The target was SarT, an HTH-type transcriptional regulator from Staphylococcus aureus.

Target sequence: MNDLKSKSNIKLMKRVLTTYELRKYLKKYFCLTLDNYLVLAYLDVFKNDEGKYFMRDIISYIGIDQSRIVKSVKELSKKGYLNKCRDPHDSRNVIIVVSVKQHNYIKNLLSEININET

Starting nanobody, numbered sequentially rather than by an antibody scheme: DVQLVESGGGLVQAGGSLRLSCAASGFTIEDYPVYWGRQAPGKGREWVSGIIGPAGETAYASSVKGRFTISRDNAKNTLYLQMNNLKPEDTALYYCARVRISRGGIRYWGQGTQVTVSS

Modelled complex:
Amino acid sequence: MNDLKSKSNIKLMKRVLTTYELRKYLKKYFCLTLDNYLVLAYLDVFKNDEGKYFMRDIISYIGIDQSRIVKSVKELSKKGYLNKCRDPHDSRNVIIVVSVKQHNYIKNLLSEININET
Amino acid sequence: DVQLVESGGGLVQAGGSLRLSCAASGFTIEDYPVYWGRQAPGKGREWVSGIIGPAGETAYASSVKGRFTISRDNAKNTLYLQMNNLKPEDTALYYCARVRISRGGIRYWGQGTQVTVSS
Repeated sequence: MNDLKSKSNIKLMKRVLTTYELRKYLKKYFCLTLDNYLVLAYLDVFKNDEGKYFMRDIISYIGIDQSRIVKSVKELSKKGYLNKCRDPHDSRNVIIVVSVKQHNYIKNLLSEININET
Repeated sequence: DVQLVESGGGLVQAGGSLRLSCAASGFTIEDYPVYWGRQAPGKGREWVSGIIGPAGETAYASSVKGRFTISRDNAKNTLYLQMNNLKPEDTALYYCARVRISRGGIRYWGQGTQVTVSS
């Protein structure tokens, strides 16, 4: 019997269950998907002084289908969390623009998600 | 100190209207997602309506959509719930909350204001 593997599987199972709980609360209280959450979390974690982010860097870091990130960014733009524009130096590049007020809202929203706290 | 104080509840006949207010202190209401919830006697808490995005996007539970309208006055730091065409099943303690998701659910809510709808 491998008690370390059993403890590792229980930890992984609990993390997966926590993710499902997060998905439920995001939808119920914020009308957000997990894909939306991942984009918002990226913008908070990699906050920079310019408030500008390449779409391709977000796609690469999160590592899910490009179409899901693109859809999520479009949804978040409609909800007012961010704006999109084309890179003036290379129009093939999409730039995500986040104002100071938008960043503060994102930070406040994410700080209120404490699923693992007791 | 985060504090939420509800007012405007009362007894009203079915088909009537009420407007609830929630005065917030200790935080700026426009900087956080906020919502109204309710709890009927012997039942769990039910999410009713929220202002859920930086552009002021609103959302409603299906049971109240078209009858209730959430709004806020940022200058007064106050959240409102206009309730029209009230039904006996709307009878509950109504509370406002700042969304804080934890294992125990939402952490910041007021004491509530009672709404009683007679048939």

All structures and binding effects described here were computed, not measured.

The first mutant carried E57N in the nanobody's CDR2 loop, where the glutamate formed a salt bridge with target K79. Predicted binding was about the same, so the starting design remained the running best. The neutral asparagine only grazed K79, which suggested that the salt bridge contributed little.

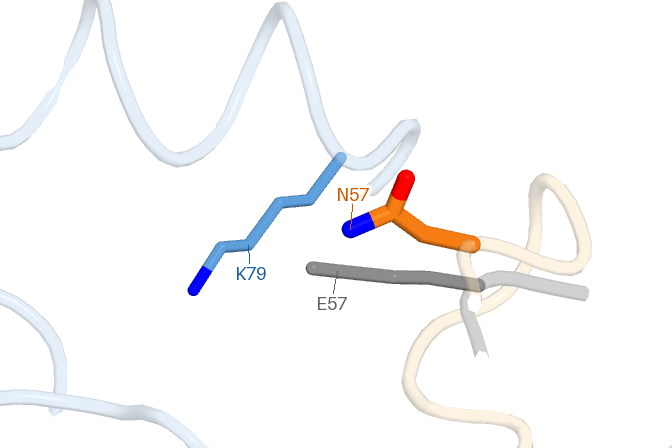
E57N beside target K79, with the old side chain in gray, the new one in orange and the target in blue. Throughout, dashed lines are the polar contacts of just the one model drawn; the discussion ignores those that don't recur across predictions.

Next came P33I, Y35I and P54F together. In CDR1, P33 rested against target F30, Y105 and L109, and Y35 against target Y29; in CDR2, P54 lay on target G80, Y81 and Y105. Computed binding went down. Both isoleucines kept their predecessors' partners, but the phenylalanine left Y81 and reached target K101 and Q102, while binder I52 lost its backbone hydrogen bond to Y81. Removing two rigid prolines may have loosened the loops, though no single mutation could be blamed.

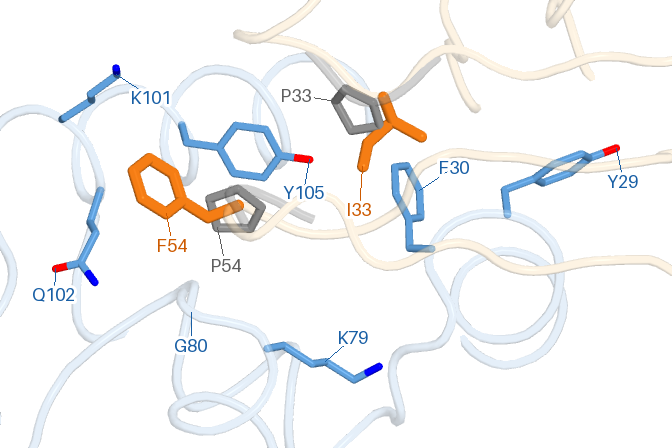
P54F and P33I, with target residues including F30, G80, K101 and Y105.

The third mutant combined E57S, at the salt bridge to target K79, with V99I and I106V in CDR3. V99 touched target Y29 and F30, and I106 touched Y29. Predicted affinity hardly moved, and the mutations were dropped. The serine had no lasting partner, while both CDR3 positions kept theirs, apparently tolerating one carbon more or less.

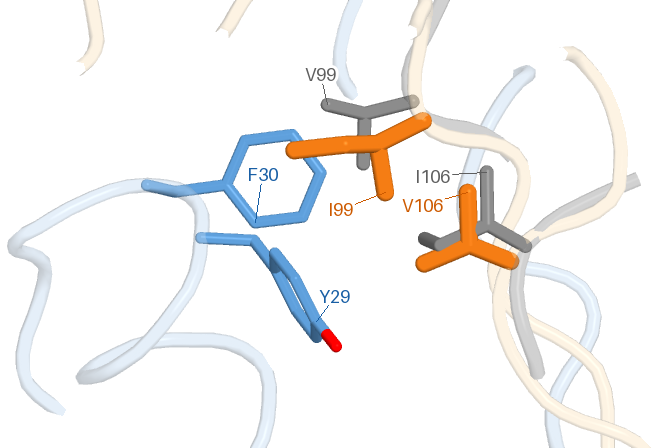
V99I and I106V next to target Y29 and F30.

I106V was then tried with G53N and T58K in CDR2. I106 leaned on target Y29, the backbone of G53 hydrogen-bonded to target Y105, and T58 made no consistent contact. The result was a large predicted gain, and this mutant became the running best. N53 kept the backbone bond and added a side chain against target K79 and Y81. Binder A55 also settled onto K79, and binder D31 gained a salt bridge to target K101. Neither K58 nor V106 steadily touched the target, so filling the space beside position 53 was the likeliest explanation, although G53N was never tested alone.

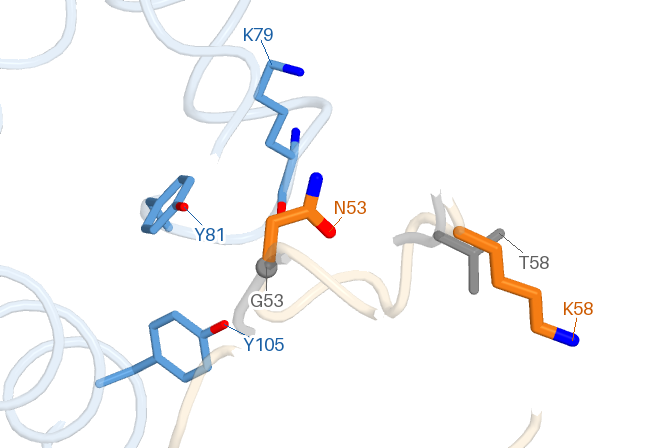
G53N and T58K, shown with target K79, Y81 and Y105.

On that background came D31N, V34M and E57S. D31 had its salt bridge to target K101 and a backbone hydrogen bond to target N108, V34 had no regular partner, and E57 paired with target K79. Predicted binding was slightly stronger, and all three were carried forward. N31 retained the backbone bond, both salt bridges disappeared, and neither M34 nor S57 engaged the target. Binder Y35 gained a hydrogen bond to the backbone of target Y29, but other contacts were lost, leaving the small gain without a clear cause.

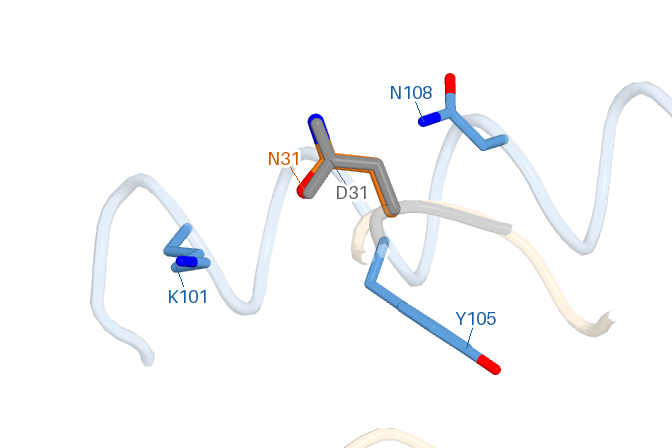
D31N among target K101, Y105 and N108.

Another mutant brought together P54Y, I101K and V106M. P54 sat on target G80, Y81 and Y105, and V106 now touched target Y29. Binder I101, in CDR3, nestled among target Y25, Y29, F30 and I115, with backbone-to-backbone hydrogen bonds to target E112 and N114. Predicted affinity decreased sharply, and the running best stood. The nanobody could not be placed reliably, so there were no new contacts to read. A charged lysine in a greasy site was a plausible cause, but the bulkier residues at 54 and 106 could also have contributed.

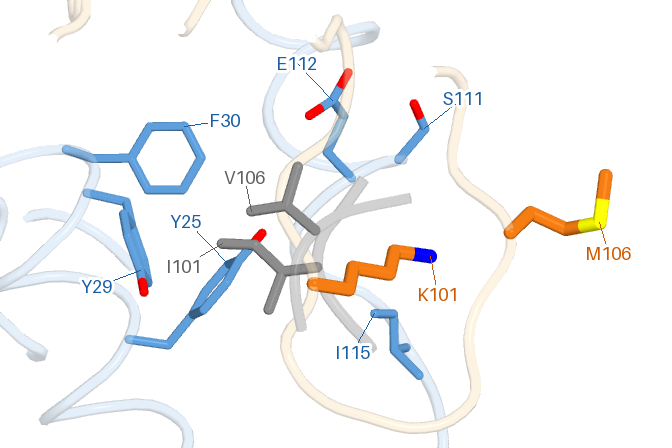
I101K and V106M, with target residues including Y25, Y29, F30 and I115.

The reversion M34V was paired with R103S and G104S in CDR3. Of the old residues, only R103 reached the target, brushing T18, E21 and N116. The combination was predicted to be harmful. The nanobody shifted on the target, S103 made no stable contact, and S104 just reached target I115. Binder Y35 lost its hold on target Y29, although binder P33 and I52 regained contacts. Residues with little direct contact may thus have helped position the loops.

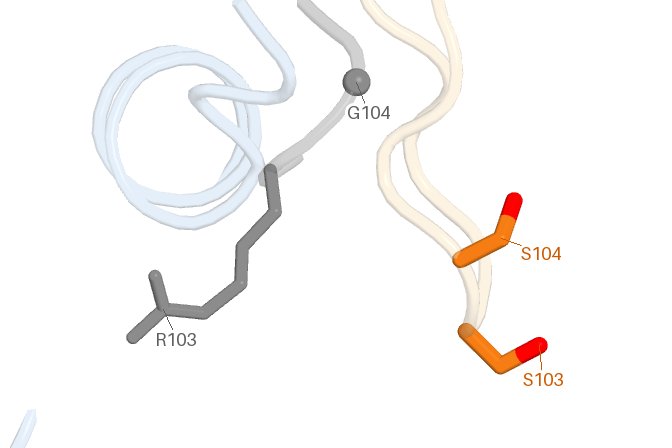
R103S and G104S, with the old binder overlaid on the new pose and no target residue near enough to draw.

Y35W was tested alone, replacing the tyrosine that lay against target Y29 and hydrogen-bonded to its backbone. It was predicted to be harmless but no help, and was not kept. Tryptophan stayed against Y29 without the hydrogen bond. Binder P33 recovered its contact with target L109, and binder I52 those with target F30 and Y81, perhaps balancing the loss.

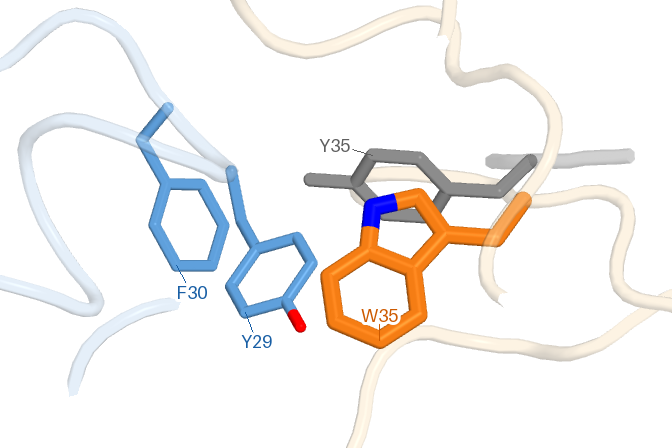
Y35W beside target Y29 and F30.

S57E returned glutamate to a position where serine had no steady partner. Computed binding stayed level, and the running best kept its serine. The salt bridge to target K79 reappeared, while binder N53 lost its backbone bond to target Y105. Once again this charge pair seemed dispensable, as often happens when water can satisfy both charges nearly as well.

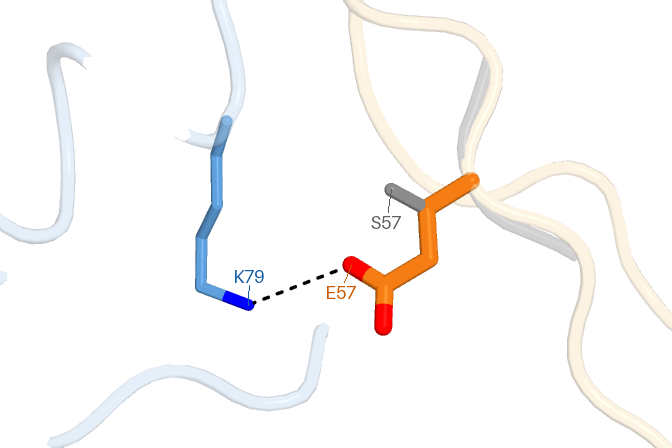
S57E and target K79.

The next mutant held I52T, V99I and R103S. I52 touched target C31, V99 touched target Y29, and R103 skimmed target T18, E21 and N116. These mutations produced a predicted loss. T52 contacted target F30 and C31 and made a backbone bond to Y81, I99 stayed on Y29, and S103 hydrogen-bonded to target T118. However, binder N31 lost its bond to target N108, and binder Y35 came away from Y29. Those CDR1 losses may have outweighed the additions.

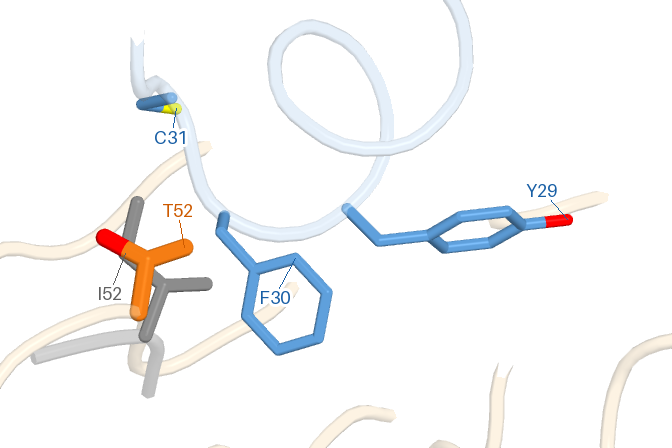
I52T near target Y29, F30 and C31.

N31G, I52P and V99I followed. The backbone of N31 bonded to target N108, while I52 and V99 rested on target C31 and Y29, respectively. Predicted binding was weaker than for the running best. Glycine preserved the backbone bond, proline touched target F30 and C31, and I99 remained on Y29, but binder N53 lost its bond to target Y105. Proline may have constrained CDR2 awkwardly, or glycine may have made CDR1 too flexible.

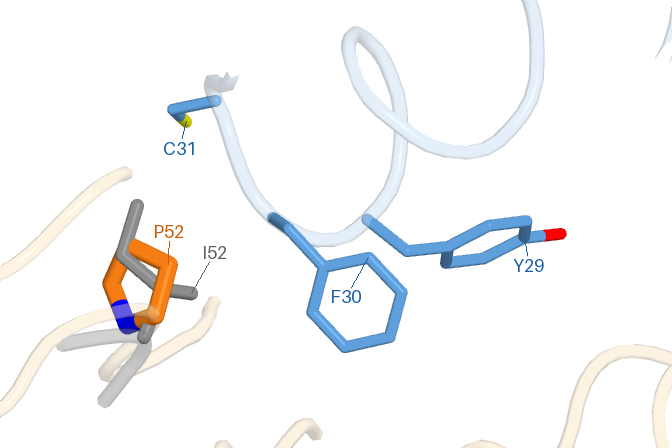
I52P with target Y29, F30 and C31.

Y35L revisited the tyrosine that pressed on target Y29 and bonded to its backbone. Predicted affinity increased slightly, making this mutant the running best. Leucine itself scarcely reached Y29, but binder I52 and V99 both gained contact with target F30, and binder P33 with target L109. The smaller side chain may have let its neighbors settle onto this hydrophobic surface. That reading was tentative, since tryptophan had restored some of the same contacts without a gain.

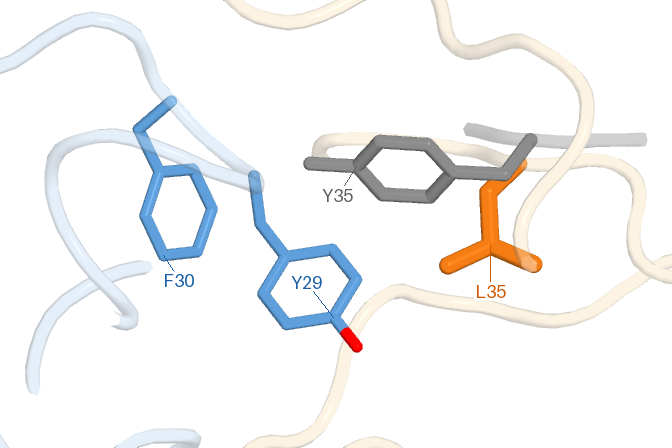
Y35L alongside target Y29 and F30.

V106L lengthened a CDR3 side chain that lay against target Y29. There was no appreciable predicted gain or loss, so valine stayed. Leucine touched the same tyrosine, as isoleucine had in the starting design, suggesting that this spot accepted several branched hydrophobic side chains.

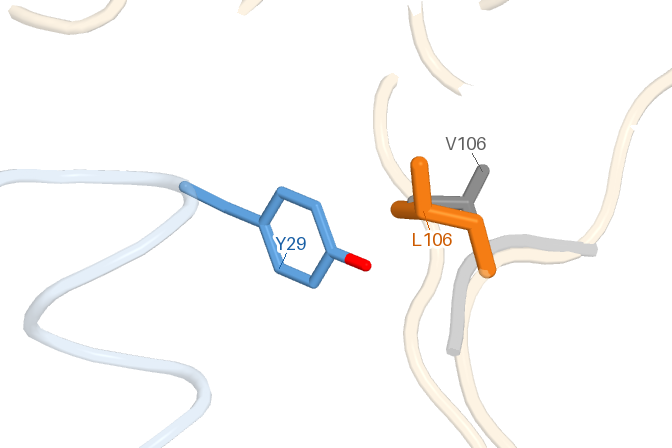
V106L next to target Y29.

Two reversions, N31D and L35Y, were then combined with V99I. N31 had its backbone bond to target N108, L35 lightly touched target Y29, and V99 sat on target F30. Computed binding was essentially unchanged, and the running best was retained. D31 restored the salt bridge to target K101, Y35 recovered its packing and hydrogen bond with Y29, and I99 moved onto Y29. Losses elsewhere, including the salt bridge from binder R100 to target E112, may have offset these contacts.

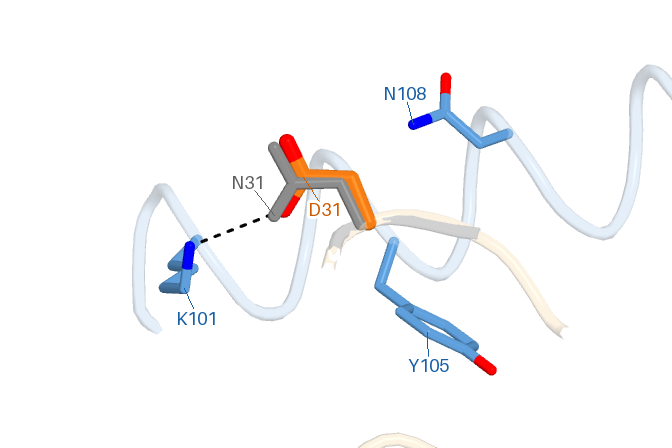
N31D with target K101, Y105 and N108.

I52T was also tried with S102T and G104S in CDR3. I52 lay against target F30 and C31, with a backbone bond to target Y81. S102 made glancing contact with target Y25, N114 and I115, as did G104 with target E21 and Y25. Predicted affinity decreased. T52 lost C31, T102 leaned on target E117, and S104 grazed target E117 and T118. Binder N53 and R103 also lost hydrogen bonds to target Y105 and T18, respectively. A more polar residue at 52 or the loss of a flexible glycine could have been responsible, but the effects were not separated.

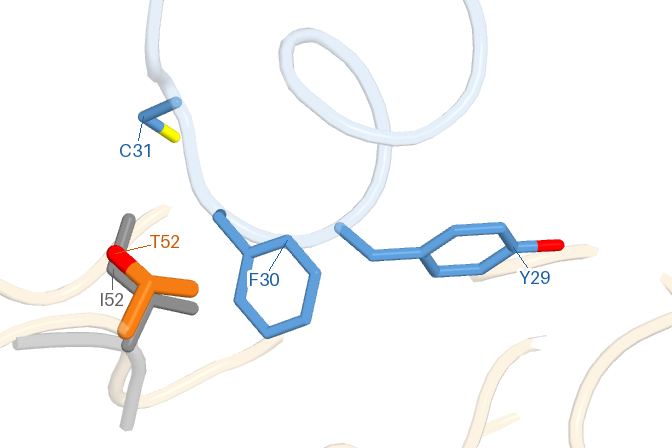
I52T beside target Y29, F30 and C31.

The best design overall was the Y35L mutant, whose predicted binding was far stronger than that of the starting nanobody. It carried D31N, V34M, Y35L, G53N, E57S, T58K and I106V.

Final sequence: DVQLVESGGGLVQAGGSLRLSCAASGFTIENYPMLWGRQAPGKGREWVSGIINPAGSKAYASSVKGRFTISRDNAKNTLYLQMNNLKPEDTALYYCARVRISRGGVRYWGQGTQVTVSS

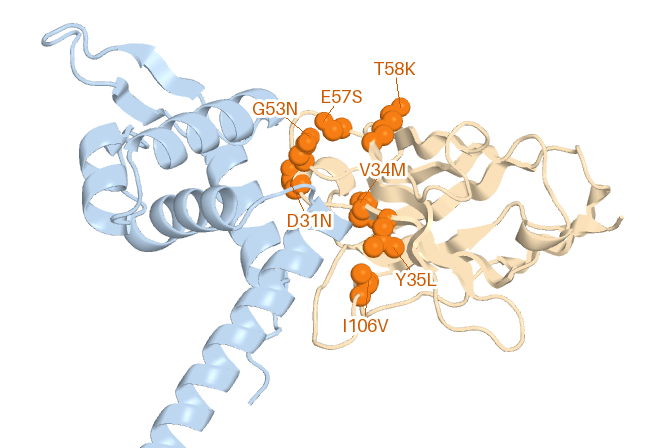
The final complex, with the target in pale blue, the binder in pale orange and the side chains that differ from the start as orange spheres.

Taken together, the predictions favored a binder that covered SarT's Y25, Y29 and F30 with hydrophobic side chains, supplied here by P33, framework W47, I52, V99, I101 and V106. Polar contacts surrounded that patch: binder E30 paired with target K101, binder R98 and R100 with target E112, and binder R103 with target E21, while the backbone of binder I101 bonded to target E112 and N114. In CDR2, the predictions favored N53, P54 and A55 against the surface formed by target K79, G80, Y81 and Y105. The asparagine arrived, with two other mutations, in the largest predicted gain.

Leucine had a slight edge at binder position 35, valine and leucine served equally at 106, and salt bridges from 31 and 57 appeared optional. The predictions disfavored combinations that replaced the binder's prolines at 33 or 54, put lysine at 101, exchanged I52 for threonine or proline, or introduced serine at 103 or 104. Each of those warnings came from mutants with several mutations, so none was established for one position alone.